A methionine on a helix of ArsD, the arsenical resistance operon trans-acting repressor from Clostridiaceae, sits within reach of both chains of an antibody Fv. Around it lies a mix of hydrophobic, polar and charged side chains, and together they form our target site.

The target sequence: MSENCEIKIYEKALCCESGVCGPSVDPELLRITTVIRGLNKKGFGARRYNLSMHPMEFAKNPGLTELMKEKGMSVLPVTLMNGKIVKTGEYPSTEELSTWTGLQTEELEGSNDKLLTL

The starting Fv: VH: EVQLVQSGAEVKKPGASVKVSCKASGYTSTSAIYHWVRQAPGQGLEWIGGIFDVVEFPKYRQKFQGRVTMTADTSTSTVYMELSSLRSEDTAVYYCARVVIYRDSSGRPVLDDVWGQGTLVTVSS VL: DVQVTQSPSSLSASVGDRVTITCRSSQSLLYGGSPTWLSWYLHKPGKAPQLLIYEVSKRASGVPDRFSGSGSGTDFTLTISSLQPEDFATYYCMQTQLMPATFGQGTKVEIK

In silico complex, binder last:
Amino acid sequence: MSENCEIKIYEKALCCESGVCGPSVDPELLRITTVIRGLNKKGFGARRYNLSMHPMEFAKNPGLTELMKEKGMSVLPVTLMNGKIVKTGEYPSTEELSTWTGLQTEELEGSNDKLLTL
Amino acid sequence: EVQLVQSGAEVKKPGASVKVSCKASGYTSTSAIYHWVRQAPGQGLEWIGGIFDVVEFPKYRQKFQGRVTMTADTSTSTVYMELSSLRSEDTAVYYCARVVIYRDSSGRPVLDDVWGQGTLVTVSS
Amino acid sequence: DVQVTQSPSSLSASVGDRVTITCRSSQSLLYGGSPTWLSWYLHKPGKAPQLLIYEVSKRASGVPDRFSGSGSGTDFTLTISSLQPEDFATYYCMQTQLMPATFGQGTKVEIK
């Protein structure tokens, strides 16, 4: 059913969306990459938008742009669920996503979680 | 209705800089992306860069990186493009364009795209 | 950077003709869950560019229904179903899906 909760995360300009960029690893970006894939495997329309690459998606969302006008870039990342802001300033934790979606943490941390288990 | 009015034509010598303004009039409380686009004689349209005005976040085409600066002043609804180290090939008409996305009475997303009248910049010795 | 390439570079046509212009992107503009920000512009000498089509196929306000857009991924088409005298112009596709934004090189449409 295409009516699963959509989850959109609007983020700052990033060098590397995955969190693996040259010799550095950003564990938070790796985690978010993994859980987005887990959400999409379960039929949630989960998507990340980067201000540098996807400004049209920011401009499309007046609630987001008003918040950015008021608080500046520090409000990012911003998470929307079905068009409503549910978190600002930080990525949602895996536990928050579990609570919001009803999925178990294990369902969100699918096969890509292997990058973090070693 | 929103209109964009650009600053007037400029004649510059090589090595100088030019700063073009683009003022939005009418209803301007909505945040927008502004594009700067030029057309040199006998050439097509060329994107120079853009700026998301509410956070003053510019992005430039790599060709112009290092000699273009875009700024926004939301209190006056004006954006600026400054191009430095001018050369004869920078002779062109420079356009600004304002892009917003809003919802119509049916709730459907609609893109609104408004262009300035253009600013001729001539670079000659 | 994403490059977009138009075909043809120019064409001549008569009033009433069906005209088709293509735009090819160097990489896919699909980004699931998002619209494809591919636009078509009309540009006449001495005037600012005019938006005709946004989001591949949506007509901008006030644009006659003889203008239509289609396509997906890397291949996009502007069609003018019945060319009018006011339609002689240069047409550009533009992508704003992946920054930096890029224009096609333009297609000049001349009325015979």

Every structure and binding effect here comes from computation, and none has been measured. Numbering runs sequentially along each chain instead of following an antibody scheme. Antibody residues are marked heavy-chain or light-chain, and unmarked residues belong to ArsD.

## Heavy-chain F52N+F57I

Can asparagine and isoleucine replace two CDR-H2 rings? Heavy-chain F52 nestles among L51, F58, A59, T65 and M68, while heavy-chain F57 covers A13, L51, S52 and M73.

The mutant ranks far worse than the start, with no reliable binding pose. This largely hydrophobic patch probably prefers broad, nonpolar rings, though the two swaps cannot be judged separately.

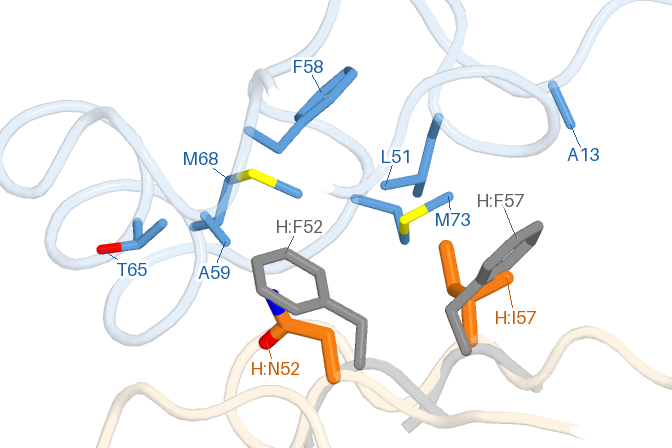
Heavy-chain F52N+F57I laid onto the starting pose, with old side chains in gray, new ones in orange and target residues, including L51, F58, M68 and M73, in blue. Here and below, any dashes link polar atoms that lie close in one sampled model; the discussion ignores those that don't recur across predictions.

## Heavy-chain S31A

In CDR-H1, heavy-chain S31 hydrogen-bonds to T65. What happens when a swap to alanine removes its hydroxyl?

Predicted affinity rises, and this mutant becomes the running best. The alanine rests against T65, which loses touch with heavy-chain F52, and the backbone of light-chain G33 gains a hydrogen bond to K8. Threonine has a methyl group as well as a hydroxyl, so a small nonpolar neighbor may serve it better than a hydrogen bond that competes with water.

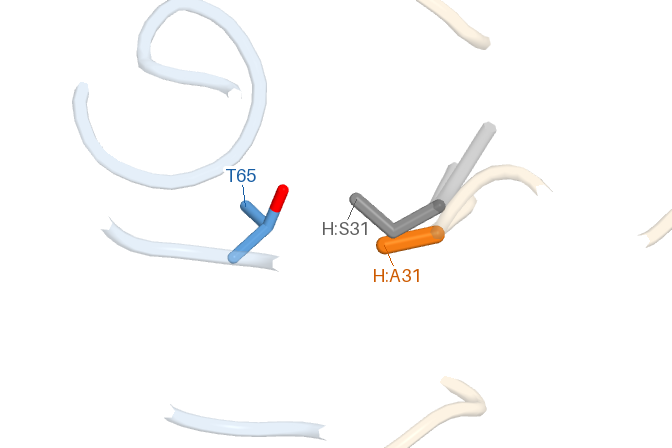
Heavy-chain S31A beside target T65.

## Light-chain S34G

Light-chain S34, in CDR-L1, hydrogen-bonds to Y49. How does glycine fare in its place?

It ranks far below the running best. The glycine only grazes R47, and the bonds to Y49 and K8 are gone, although nearby loop residues settle against E57. The swap probably removes an anchor and loosens the loop as well.

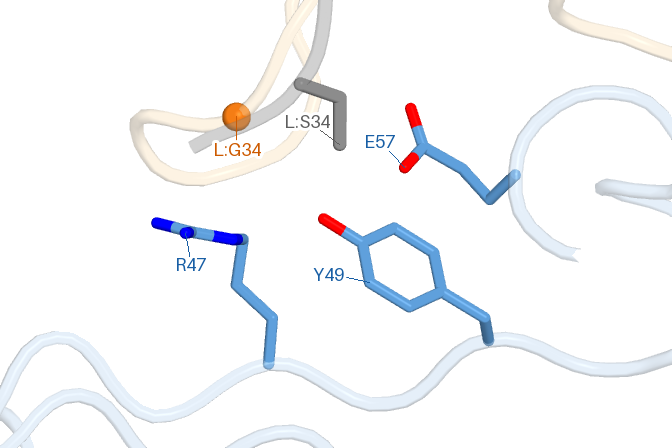
Light-chain S34G with target R47, Y49 and E57.

## Light-chain Y31Q

Can glutamine do the work of light-chain Y31? This CDR-L1 tyrosine lies against R47, Y49 and H54 and hydrogen-bonds to the backbone of R48.

Predicted affinity falls sharply, and the complex cannot be modelled with confidence. Glutamine can form hydrogen bonds, but it lacks the flat ring that seems to suit these arginine and aromatic neighbors.

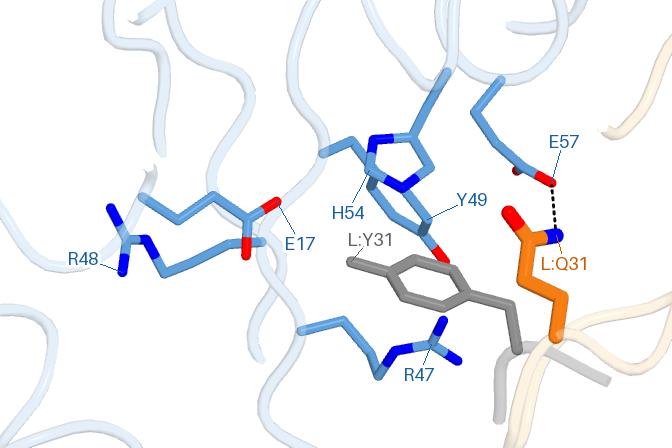
Light-chain Y31Q among target R47, R48, Y49 and H54.

## Light-chain G32D+P35R

What if CDR-L1 takes on an aspartate and an arginine? In the running best, the backbone of light-chain G32 hydrogen-bonds to R47, and light-chain P35 leans on K60.

The pair is predicted to be severely damaging and yields no trustworthy pose. Glycine and proline both shape loops, so the backbone may be disturbed, and an arginine near K60 could add repulsion.

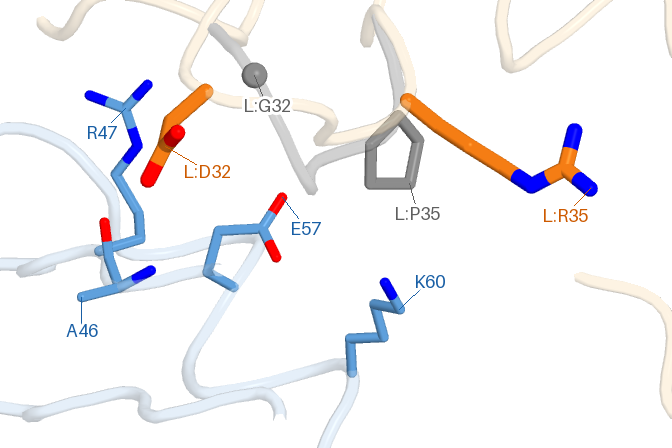
Light-chain G32D+P35R laid onto the running best's pose, near target R47, E57 and K60.

## Heavy-chain V55L + light-chain Y31I

Heavy-chain V55 meets M68, G72 and M73 from CDR-H2, while light-chain Y31 engages R47, R48, Y49 and H54. Do leucine and isoleucine, respectively, suit these spots?

This mutant ranks much lower, and its placement on ArsD is uncertain. Isoleucine offers neither the tyrosine's ring nor its hydroxyl, which could explain the drop and leaves the leucine's effect unknown.

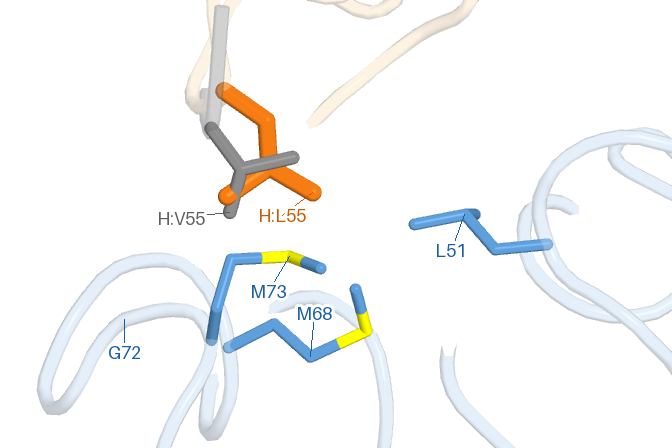
Heavy-chain V55L near target L51, M68, G72 and M73.

## Heavy-chain F57W + light-chain Y31W

How do larger rings behave? Tryptophan replaces both heavy-chain F57, which spans A13, L51, S52 and M73, and light-chain Y31, the partner of R47, R48, Y49 and H54.

Predicted affinity falls steeply, and no convincing pose emerges. Being aromatic is apparently not enough at one or both positions. Tryptophan may be too bulky, and it cannot put a hydroxyl where tyrosine does.

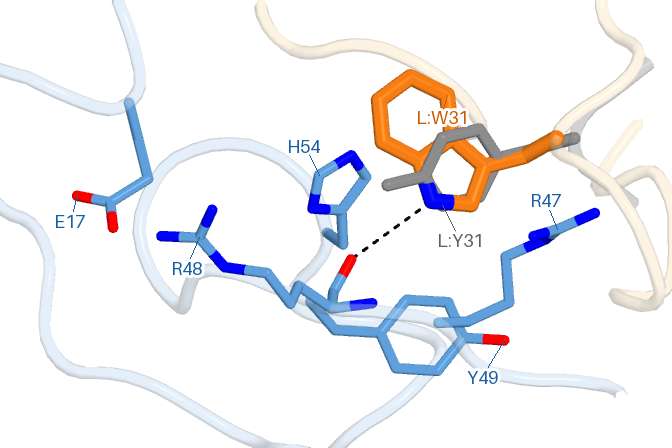
Light-chain Y31W with target R47, R48, Y49 and H54.

## Heavy-chain L111A + light-chain W37L

Heavy-chain L111, in CDR-H3, just brushes M56, the methionine between the chains. Light-chain W37, in CDR-L1, presses against it and hydrogen-bonds to E57. Can both be made smaller?

The mutant ranks far worse and has no dependable pose. Losing tryptophan is the likelier cause, since leucine offers less surface and no side-chain hydrogen bond, but neither swap is tested alone.

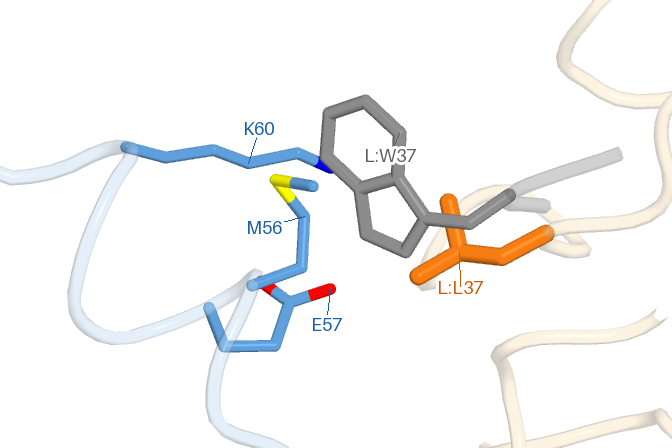
Light-chain W37L beside target M56, E57 and K60.

## Light-chain M99I

In CDR-L3, light-chain M99 lies along M53 and P55 and shares a backbone-to-backbone hydrogen bond with M53. Is isoleucine an equivalent hydrophobe?

The swap is predicted to be highly damaging. Isoleucine only skims S52 and P55, and the backbone bond disappears. CDR-H1 gains contacts at T65 and E66, but CDR-H2 loses some at M68, G72 and M73. Branching close to the backbone may prevent a snug fit and shift the whole Fv.

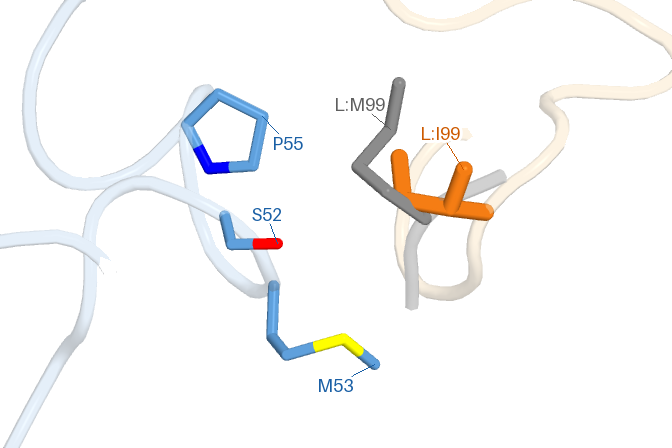
Light-chain M99I with target S52, M53 and P55.

## Heavy-chain I101L

Does the position of a branch matter at heavy-chain I101? This CDR-H3 residue sits against A59 and K60, and leucine is its isomer.

The mutant ranks lower. Leucine keeps K60 but trades A59 for P62, and despite gains elsewhere, CDR-H2 again gives up contacts with M68, G72 and M73. The new shape may nudge the heavy chain off that patch.

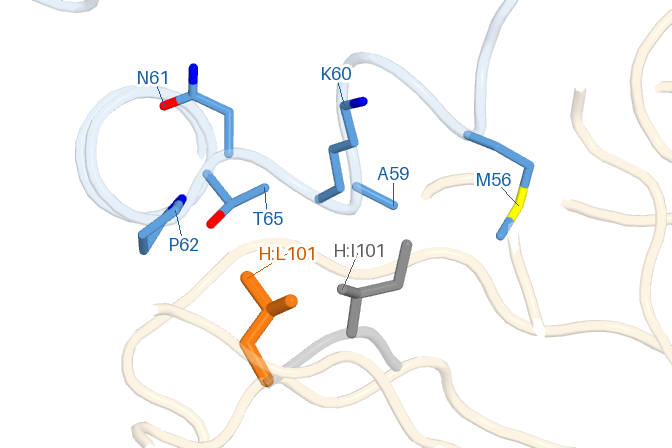
Heavy-chain I101L near target A59, K60 and P62.

## Heavy-chain L111I

What about the reverse exchange at heavy-chain L111, which has only a glancing contact with M56?

Predicted affinity falls. Isoleucine touches M56 just as lightly, and light-chain W37 gains a contact with K60, so the contacts do not explain the result.

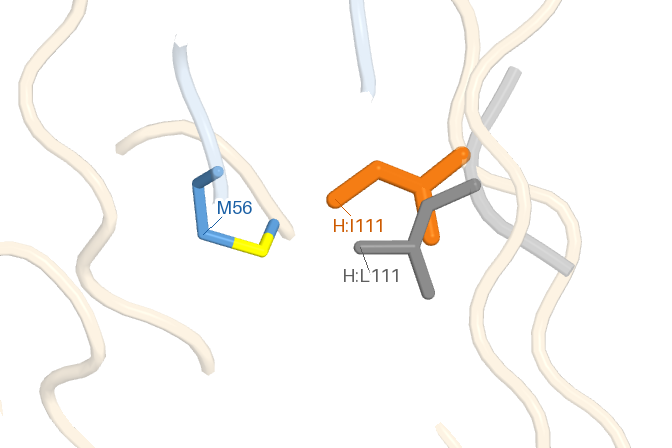
Heavy-chain L111I beside target M56.

## Light-chain G33E+Q97T

Light-chain G33 bonds to K8 through its backbone, and light-chain Q97, in CDR-L3, lies at the fringe of M53 and H54. What do glutamate and threonine bring?

Together they are predicted to be advantageous, and both join heavy-chain S31A in the running best. The glutamate lightly touches E6 and R47, the threonine stays at the same fringe, and the loop's backbone bonds to K8 and R47 are lost. The contacts offer no clear explanation. A negative charge near K8 and R47 might help, but either swap could be responsible.

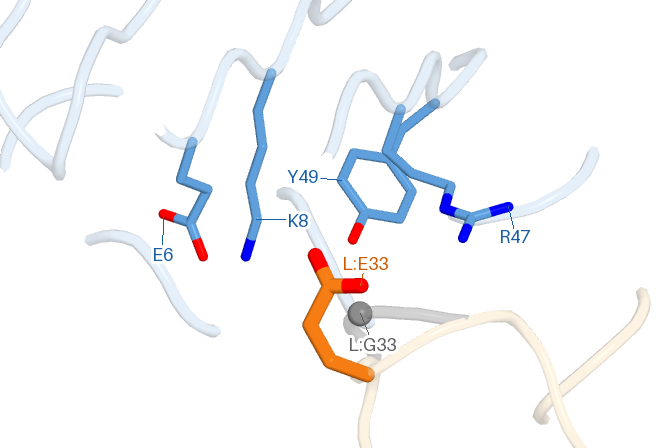
Light-chain G33E among target E6, K8, R47 and Y49.

## Light-chain S34G beside a glutamate

With glutamate now next door, can light-chain S34 become glycine? Here the serine both touches Y49 and hydrogen-bonds to it.

Once more the mutant ranks far worse, this time without a credible pose. The same result in two backgrounds suggests that this position needs a side chain to engage Y49 or steady the loop.

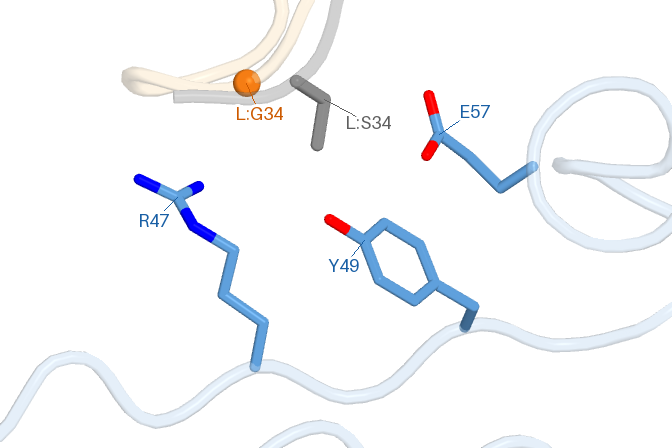
Light-chain S34G in the updated loop, with target R47, Y49 and E57.

## Light-chain P35H+W37L

Light-chain P35 now only just reaches E57 and K60, while light-chain W37 still covers M56 and bonds to E57. How does a histidine and leucine pair compare?

Predicted affinity falls a long way, and the binding geometry is unresolved. Both mutants lacking this tryptophan fare badly, which points to its ring, although each carries a second swap.

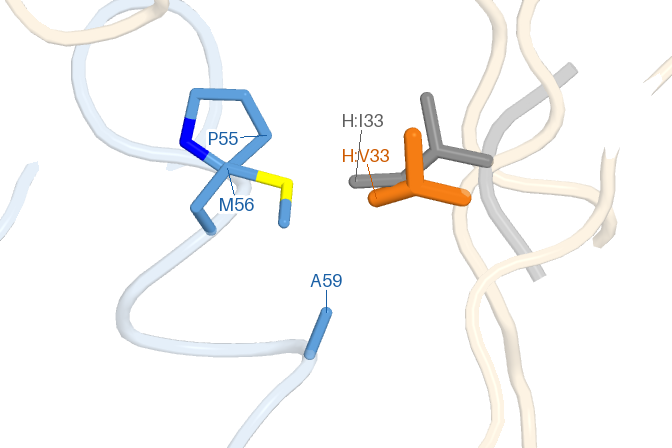
Heavy-chain I33V with target P55, M56 and A59.

The heavy-chain swap I33V+F57L is a separate mutant.

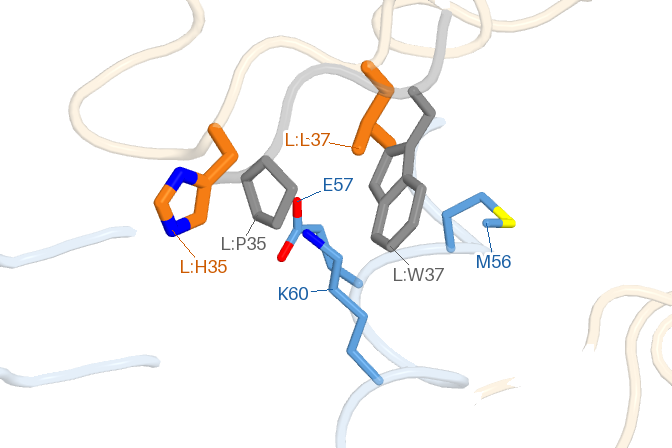
Light-chain P35H+W37L near target M56, E57 and K60.

## Heavy-chain I33V+F57L

Can two heavy-chain hydrophobes be trimmed? In this mutant, which precedes light-chain P35H+W37L in the series and shares its parent, the positions are heavy-chain I33, touching P55, M56 and A59 from CDR-H1, and heavy-chain F57, covering A13, L51, S52 and M73.

It ranks much lower. Valine no longer reaches M56, leucine keeps only a faint contact with A13, and heavy-chain K59 loses its hydrogen bond to S52. The smaller side chains probably leave the interface underfilled.

## Heavy-chain I33L + light-chain S34R

Heavy-chain I33 rests on P55, M56 and A59, and light-chain S34 bonds to Y49. What happens with leucine at the first and arginine at the second?

The mutant ranks worse. Arginine forms a salt bridge with E17, hydrogen-bonds to H54 and the R48 backbone, and lies against Y49 and H54. Leucine, however, keeps only P55, and heavy-chain bonds to S52 and K69 vanish. Those losses may outweigh whatever the arginine adds.

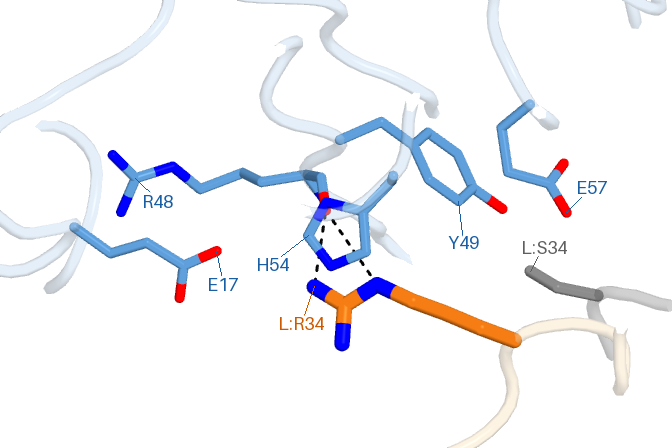
Light-chain S34R with target E17, R48, Y49 and H54.

## Light-chain T96V+L98Q

In CDR-L3, light-chain T96 grazes M56 and light-chain L98 leans on M53. What if the first becomes nonpolar and the second polar?

The pair is predicted to be tolerated, ranking about level with the running best, and is not carried forward. Valine sits more firmly against M56, and glutamine keeps the M53 contact. Both positions may be permissive, or the effects may cancel.

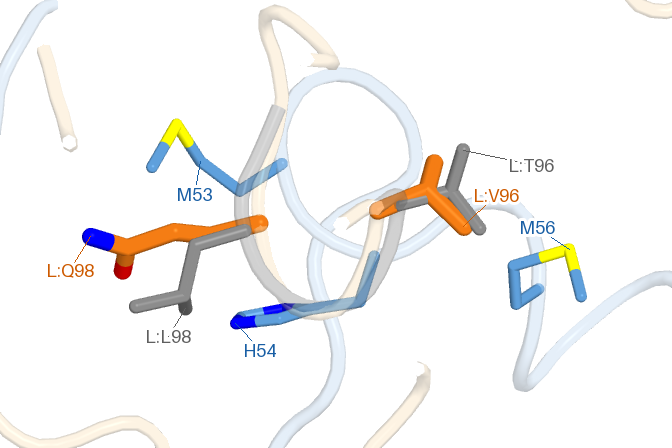
Light-chain T96V+L98Q with target M53, H54 and M56.

## What ArsD wants from a binder

The best design overall carries heavy-chain S31A and light-chain G33E+Q97T. It ranks far better than the start, and its interface is predicted with moderate confidence.

Its sequence: VH: EVQLVQSGAEVKKPGASVKVSCKASGYTSTAAIYHWVRQAPGQGLEWIGGIFDVVEFPKYRQKFQGRVTMTADTSTSTVYMELSSLRSEDTAVYYCARVVIYRDSSGRPVLDDVWGQGTLVTVSS VL: DVQVTQSPSSLSASVGDRVTITCRSSQSLLYGESPTWLSWYLHKPGKAPQLLIYEVSKRASGVPDRFSGSGSGTDFTLTISSLQPEDFATYYCMQTTLMPATFGQGTKVEIK

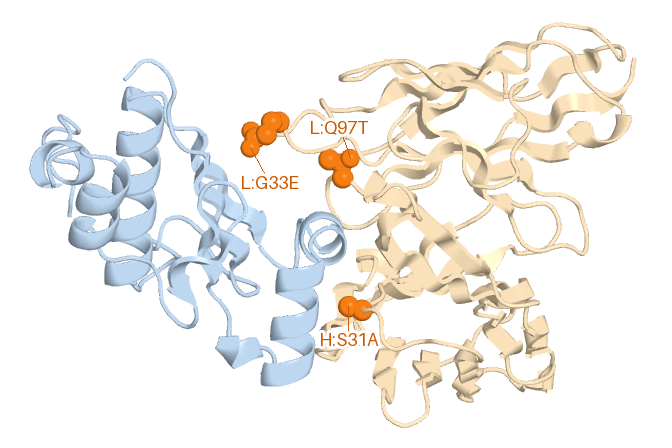
The final complex, with ArsD in pale blue, the Fv in pale orange and side chains that differ from the start as orange spheres.

On the heavy-chain side, the predictions favor phenylalanines at positions 52 and 57 over the hydrophobic patch around L51, alanine at 31 against T65, and isoleucines at 33 and 101 along the helix from P55 to K60. On the light-chain side, they favor tyrosine at 31 and serine at 34 beside Y49, tryptophan at 37 across M56 and E57, and unbranched methionine at 99 along M53 and P55. Light-chain E33 and T97 are favored as a pair. The evidence for heavy-chain positions 33, 52 and 57 and light-chain position 37 also comes only from double mutants.

The predictions argue against resizing the interface rings, putting glycine at light-chain position 34, or treating similar hydrophobes as interchangeable, even at the lightly engaged heavy-chain L111. Light-chain positions 96 and 98 show the most room for variation.